Biochemist: The target is a two-component transcriptional regulator of the winged helix family, from the Microgenomates group.

Its sequence is: MYKILVAEDDKLLANAYKVKLAREGYDVLIAADGNEVISTIDNFVPDLIVLDLIMPKTDGFLVLEHLKKSDKWKNVPVLVSSNLSQSEDIVRATKLGADDYIVKSDLSMKVLGDKIKALLLKKGTPKP

The starting antibody Fv, numbered sequentially along each chain, is: VH: EVQLVQSGAEVKKPGESLKISCKGSGYDFEFNDVGWVRQMPGKGLEWMGMILPVASAKRYSPSFQGQVTISADKSITTAYLQWSSLKASDTAMYYCARVDDEDDSSVLDPWGQGTLVTVSS VL: DIVMTQTPLSSPVTLGQPASISCRSSQSLVGVNGYNDLSWLQQRPGQPPRLLIYKASDRFSGVPDRFSGSGAGTDFTLKISRVEAEDVGVYYCMQDLDGLHTFGGGTKVEIK

Computed backbone of the complex, before any changes:
């Protein structure tokens, strides 16, 4: 069972992600800000992270950079899901190591599911 | 029972605005996309676009981008399709459908009953 | 954008005889999950469309087993093993690869 950490501060959207991904057989944990990501990641040990770049009290670019500089976490795929839609924001996230990007104003639950599955297939299938 | 109930038929003149509705019930409205489909008289089906209500996330087919506005009001579980200025070529039957994301497959069920829009001078 | 081509445009059929409808896509419909993102819809006269088949071959709930879908990649077929009077209508294929839906042009099934 793949483990997905979702960093999203909008409670309703976070729950929508959790419901969708649980239906697909994932174990899902919600983090409402960057501090929650850092405090929970060692216990949860995610196979993939969905990261909002804009959260209260959190610079999501710094969280992304931290994850991708960590020897422990740098190989965990990070799918960015953010309202930031300018090409410079997308390029910046990519340069910091984001593995893919969804602009939230274009969000589709099918697209979310497809991108997560593609990233997990790229990185191989975890063994039970 | 899962249902989509659309607003009634409309007769309009070119240049008028219009907003038609699709009310969902019996399911988690905000977590499922609502799609809009046009069927011009005697013609096939055309996908217009869809909205995910929880995120107000909209995705339009290229030929409809900028031609219509898709929106939703979660508090009354209703999706909308809107024109700012109707053309005679907008005469068609318009359907809404729930896009259920079962096993990462797009399952279009149920469909609304349709709203006939007639635009003539 | 993906183009969906259906043949034939019209299929007059004797009651109790089979009907076969072809759908071809301009590119492969195999999604990330390995399934074909291809659906078949039925529209009876004066009614909204209804789903018959999804994932190219999976019958939707309540759809009679005389309807079957087959094919993969770019070539798909809907078969009705024994056409009944209630099967009169227009049948559409639809793709949902990458969240952009497109329909085939439709095939009218009618009793001759």
């Amino acid at each position: 069972m793949y483990k997905i950490l979702v960093a999203e501060d909008d409670k309703l959207l976070a729950n929508a992600y959790k419901v969708k991904l649980a239906r697909e057989g994932y174990d899902v944990l919600i983090a409402a800000d960057g501090n929650e990501v850092i405090s929970t990641i060692d216990n949860f040990v995610p196979d993939l992270i969905v990261l909002d770049l804009i959260m209260p009290k959190t610079d999501g670019f710094l969280v992304l950079e931290h994850l991708k500089k960590s020897d422990k976490w740098k190989n965990v795929p990070v799918l960015v899901s953010s309202n930031l839609s300018q090409s410079e924001d997308i390029v910046r996230a990519t340069k910091l190591g984001a593995d893919d990007y969804i602009v939230k104003s274009d969000l589709s639950m099918k697209v979310l599911g497809d991108k997560i599955k593609a990233l997990l297939l790229k990185k191989g299938t975890p063994k039970p | 029972e899962v249902q989509l109930v659309q607003s009634g038929a409309e007769v309009k003149k070119p240049g008028e605005s219009l907003k038609i509705s699709c009310k969902g019930s019996g399911y988690d409205f905000e977590f499922n996309d609502v799609g809009w489909v046009r069927q011009m008289p005697g013609k096939g089906l055309e996908w217009m676009g869809m909205i995910l209500p929880v995120a107000s996330a909209k995705r339009y087919s290229p030929s409809f981008q900028g031609q219509v506005t898709i929106s939703a009001d979660k508090s009354i579980t209703t999706a909308y399709l809107q024109w700012s200025s109707l053309k005679a070529s907008d005469t068609a039957m318009y359907y809404c459908a729930r896009v259920d994301d079962e096993d990462d497959s797009s399952v279009l069920d149920p469909w609304g009953q349709g709203t006939l829009v007639t635009v003539s001078s | 954008d993906i183009v969906m081509t259906q043949t034939p445009l019209s299929s007059p059929v004797t009651l109790g005889q089979p009907a076969s409808i072809s759908c071809r896509s301009s590119q492969s419909l195999v999604g990330v999950n390995g399934y074909n993102d291809l659906s078949w819809l039925q529209q009876r006269p004066g009614q909204p469309p209804r789903l018959l088949i999804y994932k190219a071959s999976d019958r939707f709930s309540g759809v009679p087993d005389r309807f079957s879908g087959s094919g993969a990649g770019t070539d798909f077929t809907l078969k009705i093993s024994r056409v009944e009077a209630e099967d009169v209508g227009v049948y559409y294929c639809m793709q949902d690869l990458d969240g952009l839906h497109t329909f085939g042009g439709g095939t009218k099934v009618e009793i001759k």

Structural biologist: All structures and binding effects here are computed, and only experiments could confirm them.

Biochemist: The first mutant changes VH Ala57 to Ile and VH Lys58 to Gln, both in CDR-H2. What happens?

Structural biologist: VH Ala57 rests against target Ser105, Asp106 and Leu107, while VH Lys58 hydrogen-bonds to that serine, backbone to backbone. The mutant is predicted to bind worse and has no reliable pose. Branched isoleucine may crowd the site, but the two changes cannot be separated.

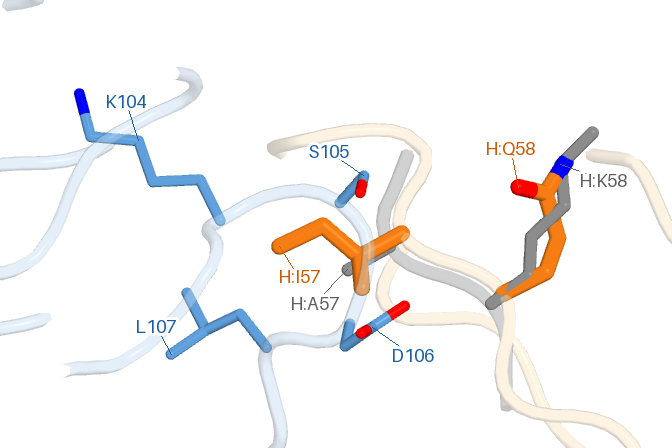
VH Ala57 to Ile and Lys58 to Gln are overlaid on the earlier pose near target Ser105, Asp106 and Leu107, with old side chains gray, new ones orange and target residues blue. Dashes in these pictures mark polar contacts in a single prediction; the text goes by what most predictions agree on, which may be fewer bonds.

Biochemist: What about VL Val32 to Gln with VL Asp98 to Phe?

Structural biologist: The valine, in CDR-L1, packs against target Lys117 and Ala118; the aspartate, in CDR-L3, grazes target Lys110 and Val111. The modelled interaction gets weaker, and the new contacts are uncertain. Polar glutamine may suit that packing less well, or phenylalanine may be too bulky.

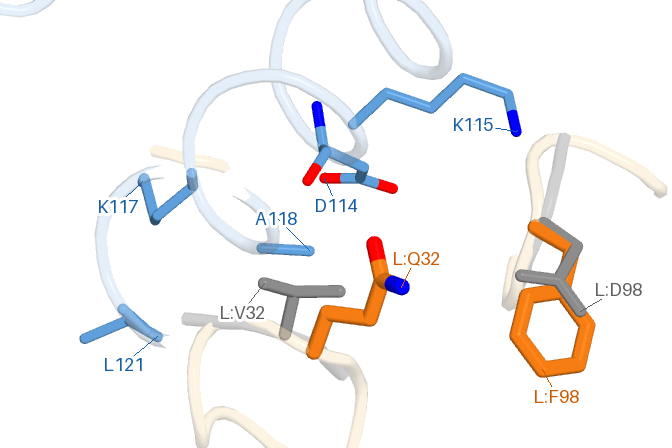
VL Val32 to Gln and Asp98 to Phe are overlaid on the earlier pose, with target Asp114, Lys117 and Ala118.

Biochemist: And VH Asp33 to Gly with VH Asp101 to Glu?

Structural biologist: VH Asp33, in CDR-H1, brushes target Ser108 and Met109. VH Asp101, in CDR-H3, packs and forms a salt bridge with target Lys20, close to the like charge of target Glu24. This is a poorer predicted binder, with no clear placement. Glutamate keeps the charge, so its extra length may matter, or glycine may loosen CDR-H1.

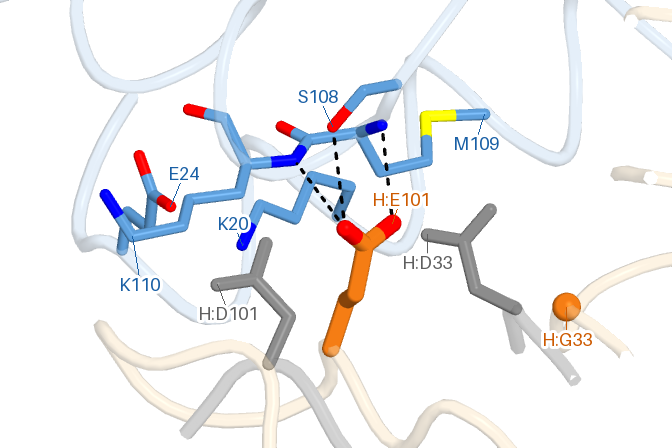
VH Asp33 to Gly and Asp101 to Glu appear with target Lys20, Glu24, Ser108 and Met109.

Biochemist: How does VL Asp96 to Lys fare?

Structural biologist: This CDR-L3 aspartate lies against target Lys110. With the charge reversed, the Fv is predicted to bind worse. No trustworthy pose emerges, but repulsion between the lysines is a plausible cause.

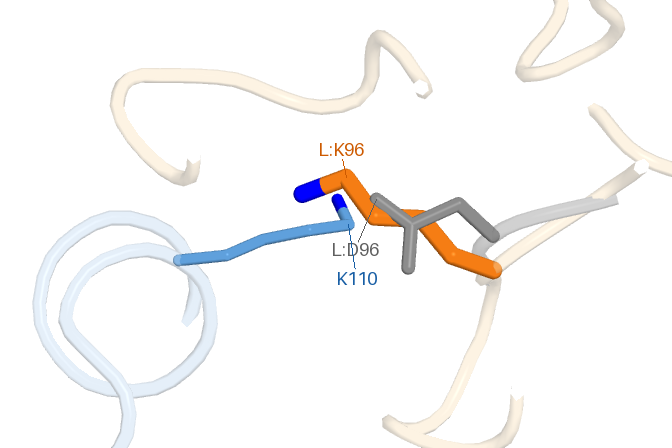
VL Asp96 to Lys is overlaid on the earlier pose beside target Lys110.

Biochemist: What does VH Asp101 to Phe do?

Structural biologist: It replaces the aspartate paired with target Lys20, and the modelled interaction gets weaker. The ring's position is uncertain. Losing the salt bridge probably costs more than is gained by easing repulsion from target Glu24.

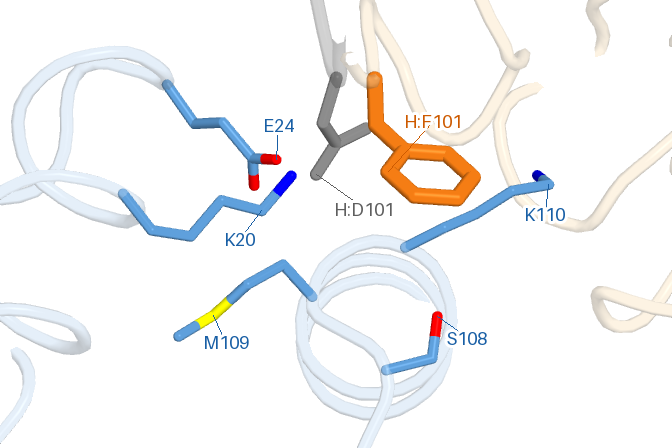
VH Asp101 to Phe is overlaid on the earlier pose near target Lys20, Glu24 and Met109.

Biochemist: And VH Ser106 to Asp?

Structural biologist: That CDR-H3 serine has no consistent contact with the target. The mutant is a better predicted binder and becomes the working design. The aspartate only grazes target Lys110, so I infer a longer-range attraction between opposite charges.

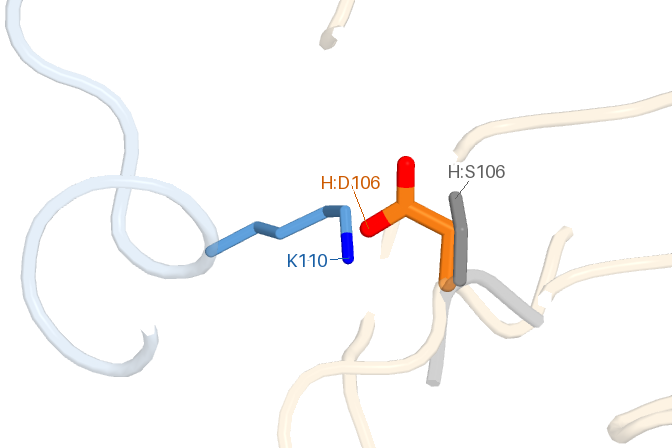
VH Ser106 to Asp appears with target Lys110.

Biochemist: On that background, what about VL Asn33 to Tyr?

Structural biologist: Here the CDR-L1 asparagine just reaches target Lys117. Predicted binding is about the same, so the change is not kept. Tyrosine packs against that lysine and hydrogen-bonds to target Glu24, and VH Ala55 gains contact with target Leu107. Meanwhile, VH Asp104 loses its packing with target Gly113 and trades a salt bridge to target Lys117 for one to Lys110. The gains and losses may cancel.

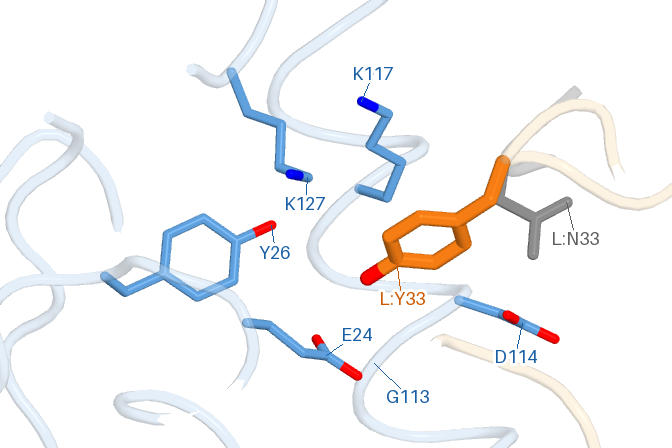
VL Asn33 to Tyr appears with target Glu24, Gly113, Asp114 and Lys117.

Biochemist: What comes of VH Ala57 to Ser with VH Asp104 to Gly?

Structural biologist: The alanine sits against target residues 105 to 107. VH Asp104, in CDR-H3, forms salt bridges with target Lys20 and Lys117, touches Gly113 and makes a backbone hydrogen bond to Lys110, but it also lies near the target's acidic Glu24 and Asp114. The modelled interaction gets stronger, and both changes enter the working design.

Serine keeps the packing and adds a hydrogen bond to the backbone of target Leu107. Glycine keeps the backbone bond while shedding both the salt bridges and the repulsion. VH Ala55 now touches target Leu107, and VH Asp101 shifts its packing from target Lys20 to Lys110. The new bond, the reduced repulsion or both could be responsible.

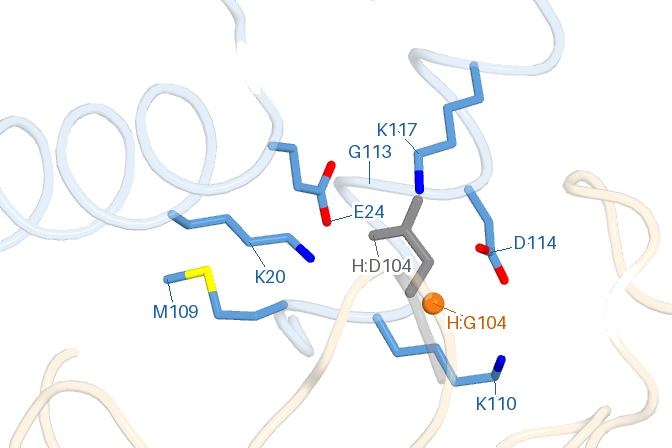
VH Asp104 to Gly appears with target Lys20, Glu24, Lys110, Asp114 and Lys117.

Biochemist: How about VH Asp106 to Asn with VL Val32 to Ile?

Structural biologist: The aspartate skims target Lys110, and the valine nestles against target Asp114, Lys117 and Ala118. This mutant is a far poorer predicted binder, without a dependable pose. Both changes look conservative, yet one removes an apparently useful charge and the other adds bulk at a packed site. Either could be to blame.

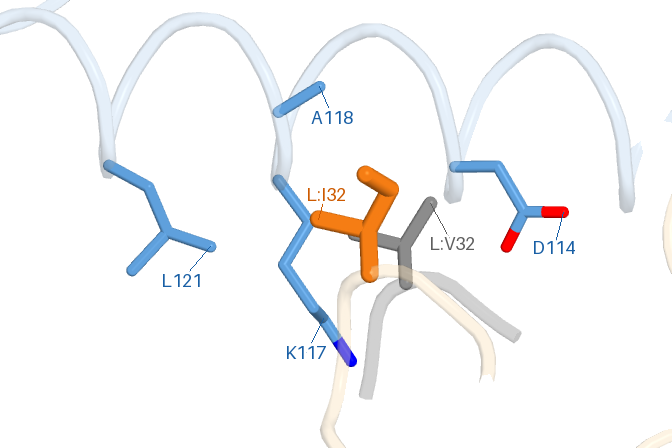
VL Val32 to Ile appears with target Asp114, Lys117, Ala118 and Leu121.

Biochemist: And VH Asp103 to His with VL Leu97 to Asp?

Structural biologist: VH Asp103, in CDR-H3, lightly touches target Glu24, and VL Leu97, in CDR-L3, does the same at target Lys110. The mutant is predicted to bind far worse and cannot be placed with confidence. Such faint original contacts do not explain so large a loss.

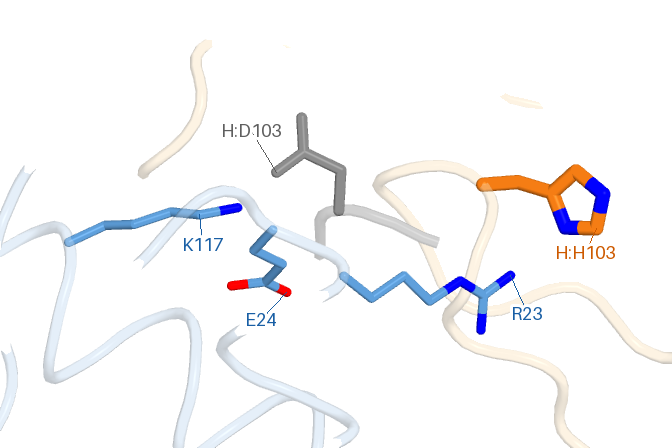
VH Asp103 to His is overlaid on the earlier pose near target Arg23, Glu24 and Lys117.

Biochemist: What happens with VL Asp37 to Tyr?

Structural biologist: This CDR-L1 aspartate makes a salt bridge with target Lys110. The modelled interaction gets much weaker, leaving no convincing pose. The lysine probably needs its charged partner, and a large neutral ring is a poor substitute.

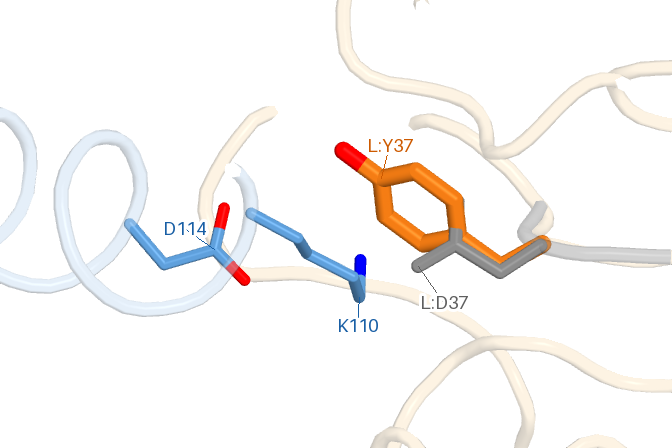
VL Asp37 to Tyr is overlaid on the earlier pose beside target Lys110 and Asp114.

Biochemist: What about VL Asn33 to Glu?

Structural biologist: In the working design, the asparagine leans on target Lys117. Glutamate gives a poorer predicted binder. It keeps the packing and adds a salt bridge to that lysine, but brings negative charge near target Glu24 and Asp114. The repulsion seems to outweigh the attraction.

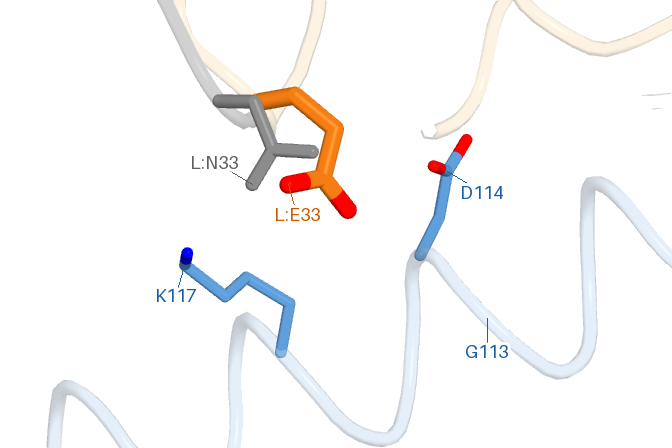
VL Asn33 to Glu appears with target Gly113, Asp114 and Lys117.

Biochemist: And VH Lys58 to Leu?

Structural biologist: The lysine's contact is its backbone hydrogen bond with target Ser105. The mutant is predicted to bind worse. That bond survives, so the contacts offer no explanation, though the side chain's charge or polarity may matter.

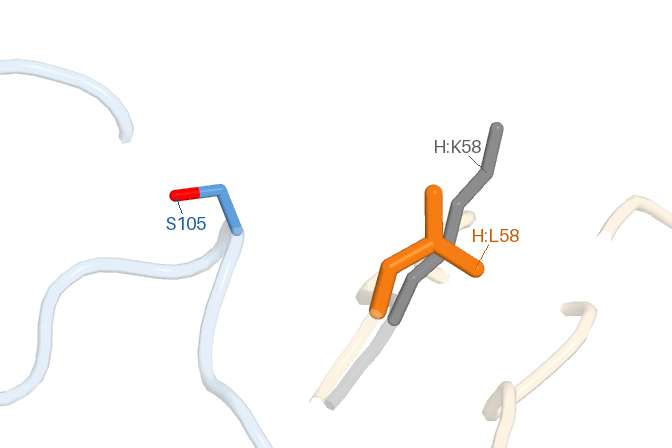
VH Lys58 to Leu appears with target Ser105.

Biochemist: How does VH Ser57 to Trp fare?

Structural biologist: The serine fits against target residues 105 to 107 and bonds to the backbone of target Leu107. With tryptophan, the modelled interaction gets far weaker, and no pose is reliable. The hydroxyl is gone and the ring probably has no room, consistent with the earlier mutant carrying isoleucine here.

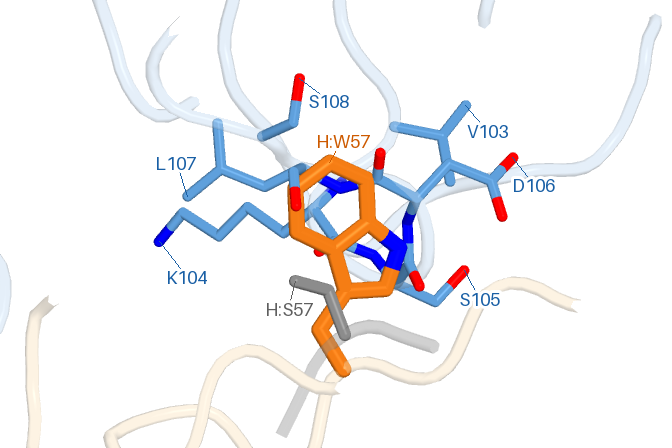
VH Ser57 to Trp is overlaid on the earlier pose near target Ser105, Asp106 and Leu107.

Biochemist: What does VL Asn33 to Tyr do in the current working design?

Structural biologist: It replaces the asparagine resting on target Lys117. This time the mutant is predicted to bind better, and it becomes the working design. Tyrosine packs against target Glu24, Gly113 and Lys117, hydrogen-bonding to the glutamate and the glycine's backbone. Elsewhere, VH Leu52 gains contact with target Ser108, VH Asp101 meets target Met109, and VL Asp96 adds a backbone hydrogen bond to target Lys110.

The background now includes VH Ser57 and Gly104. Since VH Asp104 used to touch target Gly113 and Lys117, its removal may free that patch for the ring, although no mutant isolates this.

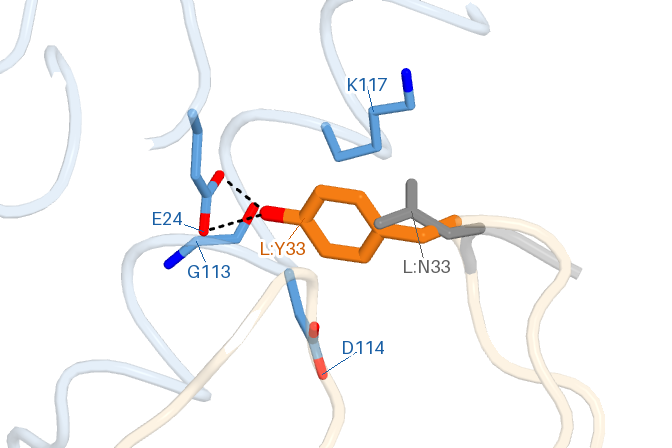
VL Asn33 to Tyr is shown among target Glu24, Gly113, Asp114 and Lys117.

Biochemist: And VH Ser57 to Ala with VL Asp37 to Tyr?

Structural biologist: The serine packs along target residues 105 to 107, bonding to their backbone, and the aspartate pairs with target Lys110. The result is a much poorer predicted binder. Alanine loses the hydrogen bond and the contact with target Asp106, while tyrosine scarcely reaches the lysine. Among other shifts, VH Leu52 leaves target Ser108 and VL Tyr33 meets target Asp114. The lost salt bridge may suffice as an explanation, because that change was very damaging alone.

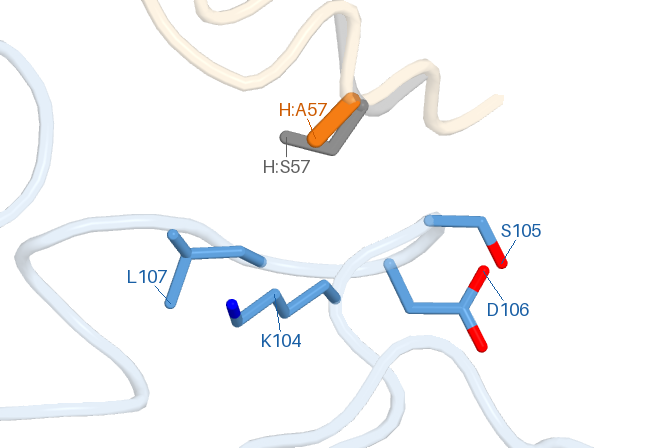
VH Ser57 to Ala appears with target Ser105, Asp106 and Leu107.

Biochemist: Which design ranks highest overall?

Structural biologist: The one combining VH Ala57 to Ser, VH Asp104 to Gly, VH Ser106 to Asp and VL Asn33 to Tyr. It is predicted to bind far better than the starting Fv, with a confidently modelled interface.

Its sequence is: VH: EVQLVQSGAEVKKPGESLKISCKGSGYDFEFNDVGWVRQMPGKGLEWMGMILPVASSKRYSPSFQGQVTISADKSITTAYLQWSSLKASDTAMYYCARVDDEDGSDVLDPWGQGTLVTVSS VL: DIVMTQTPLSSPVTLGQPASISCRSSQSLVGVYGYNDLSWLQQRPGQPPRLLIYKASDRFSGVPDRFSGSGAGTDFTLKISRVEAEDVGVYYCMQDLDGLHTFGGGTKVEIK

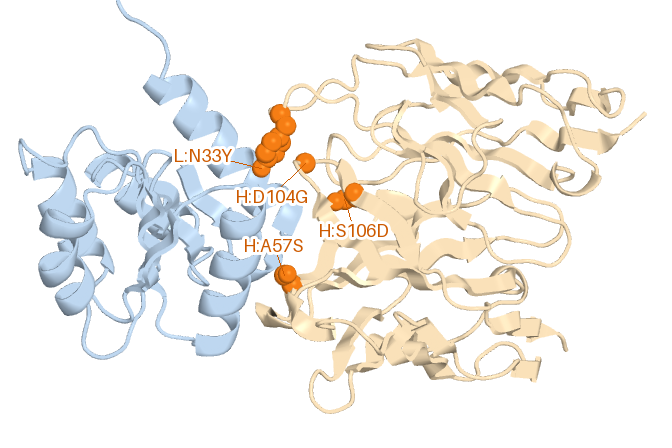
The whole final complex shows the target in pale blue and the binder in pale orange, with side chains that differ from the start as orange spheres.

Biochemist: So what does this target want from a binder?

Structural biologist: The predictions favor aspartates facing its basic residues: VL Asp37, VL Asp96 and VH Asp106 around target Lys110, and VH Asp101 at target Lys20. VH Asp100 also pairs with target Arg23, while VH Phe31, Leu52 and Val54 cover a nonpolar surface including target Leu12, Ala16, Leu107 and Met109, though no mutant probes those binder positions.

Along target residues 105 to 107, they favor a small hydrogen-bonding side chain, VH Ser57, with VH Lys58 retained beside it. Where target Lys117 lies near Glu24 and Asp114, they favor neutral residues: compact VL Val32, and VL Tyr33 in the company of VH Gly104. They argue against bulk at VH position 57, removing or reversing negative charge around target Lys110, and reaching for target Lys117 with an acid that must also face its acidic neighbors.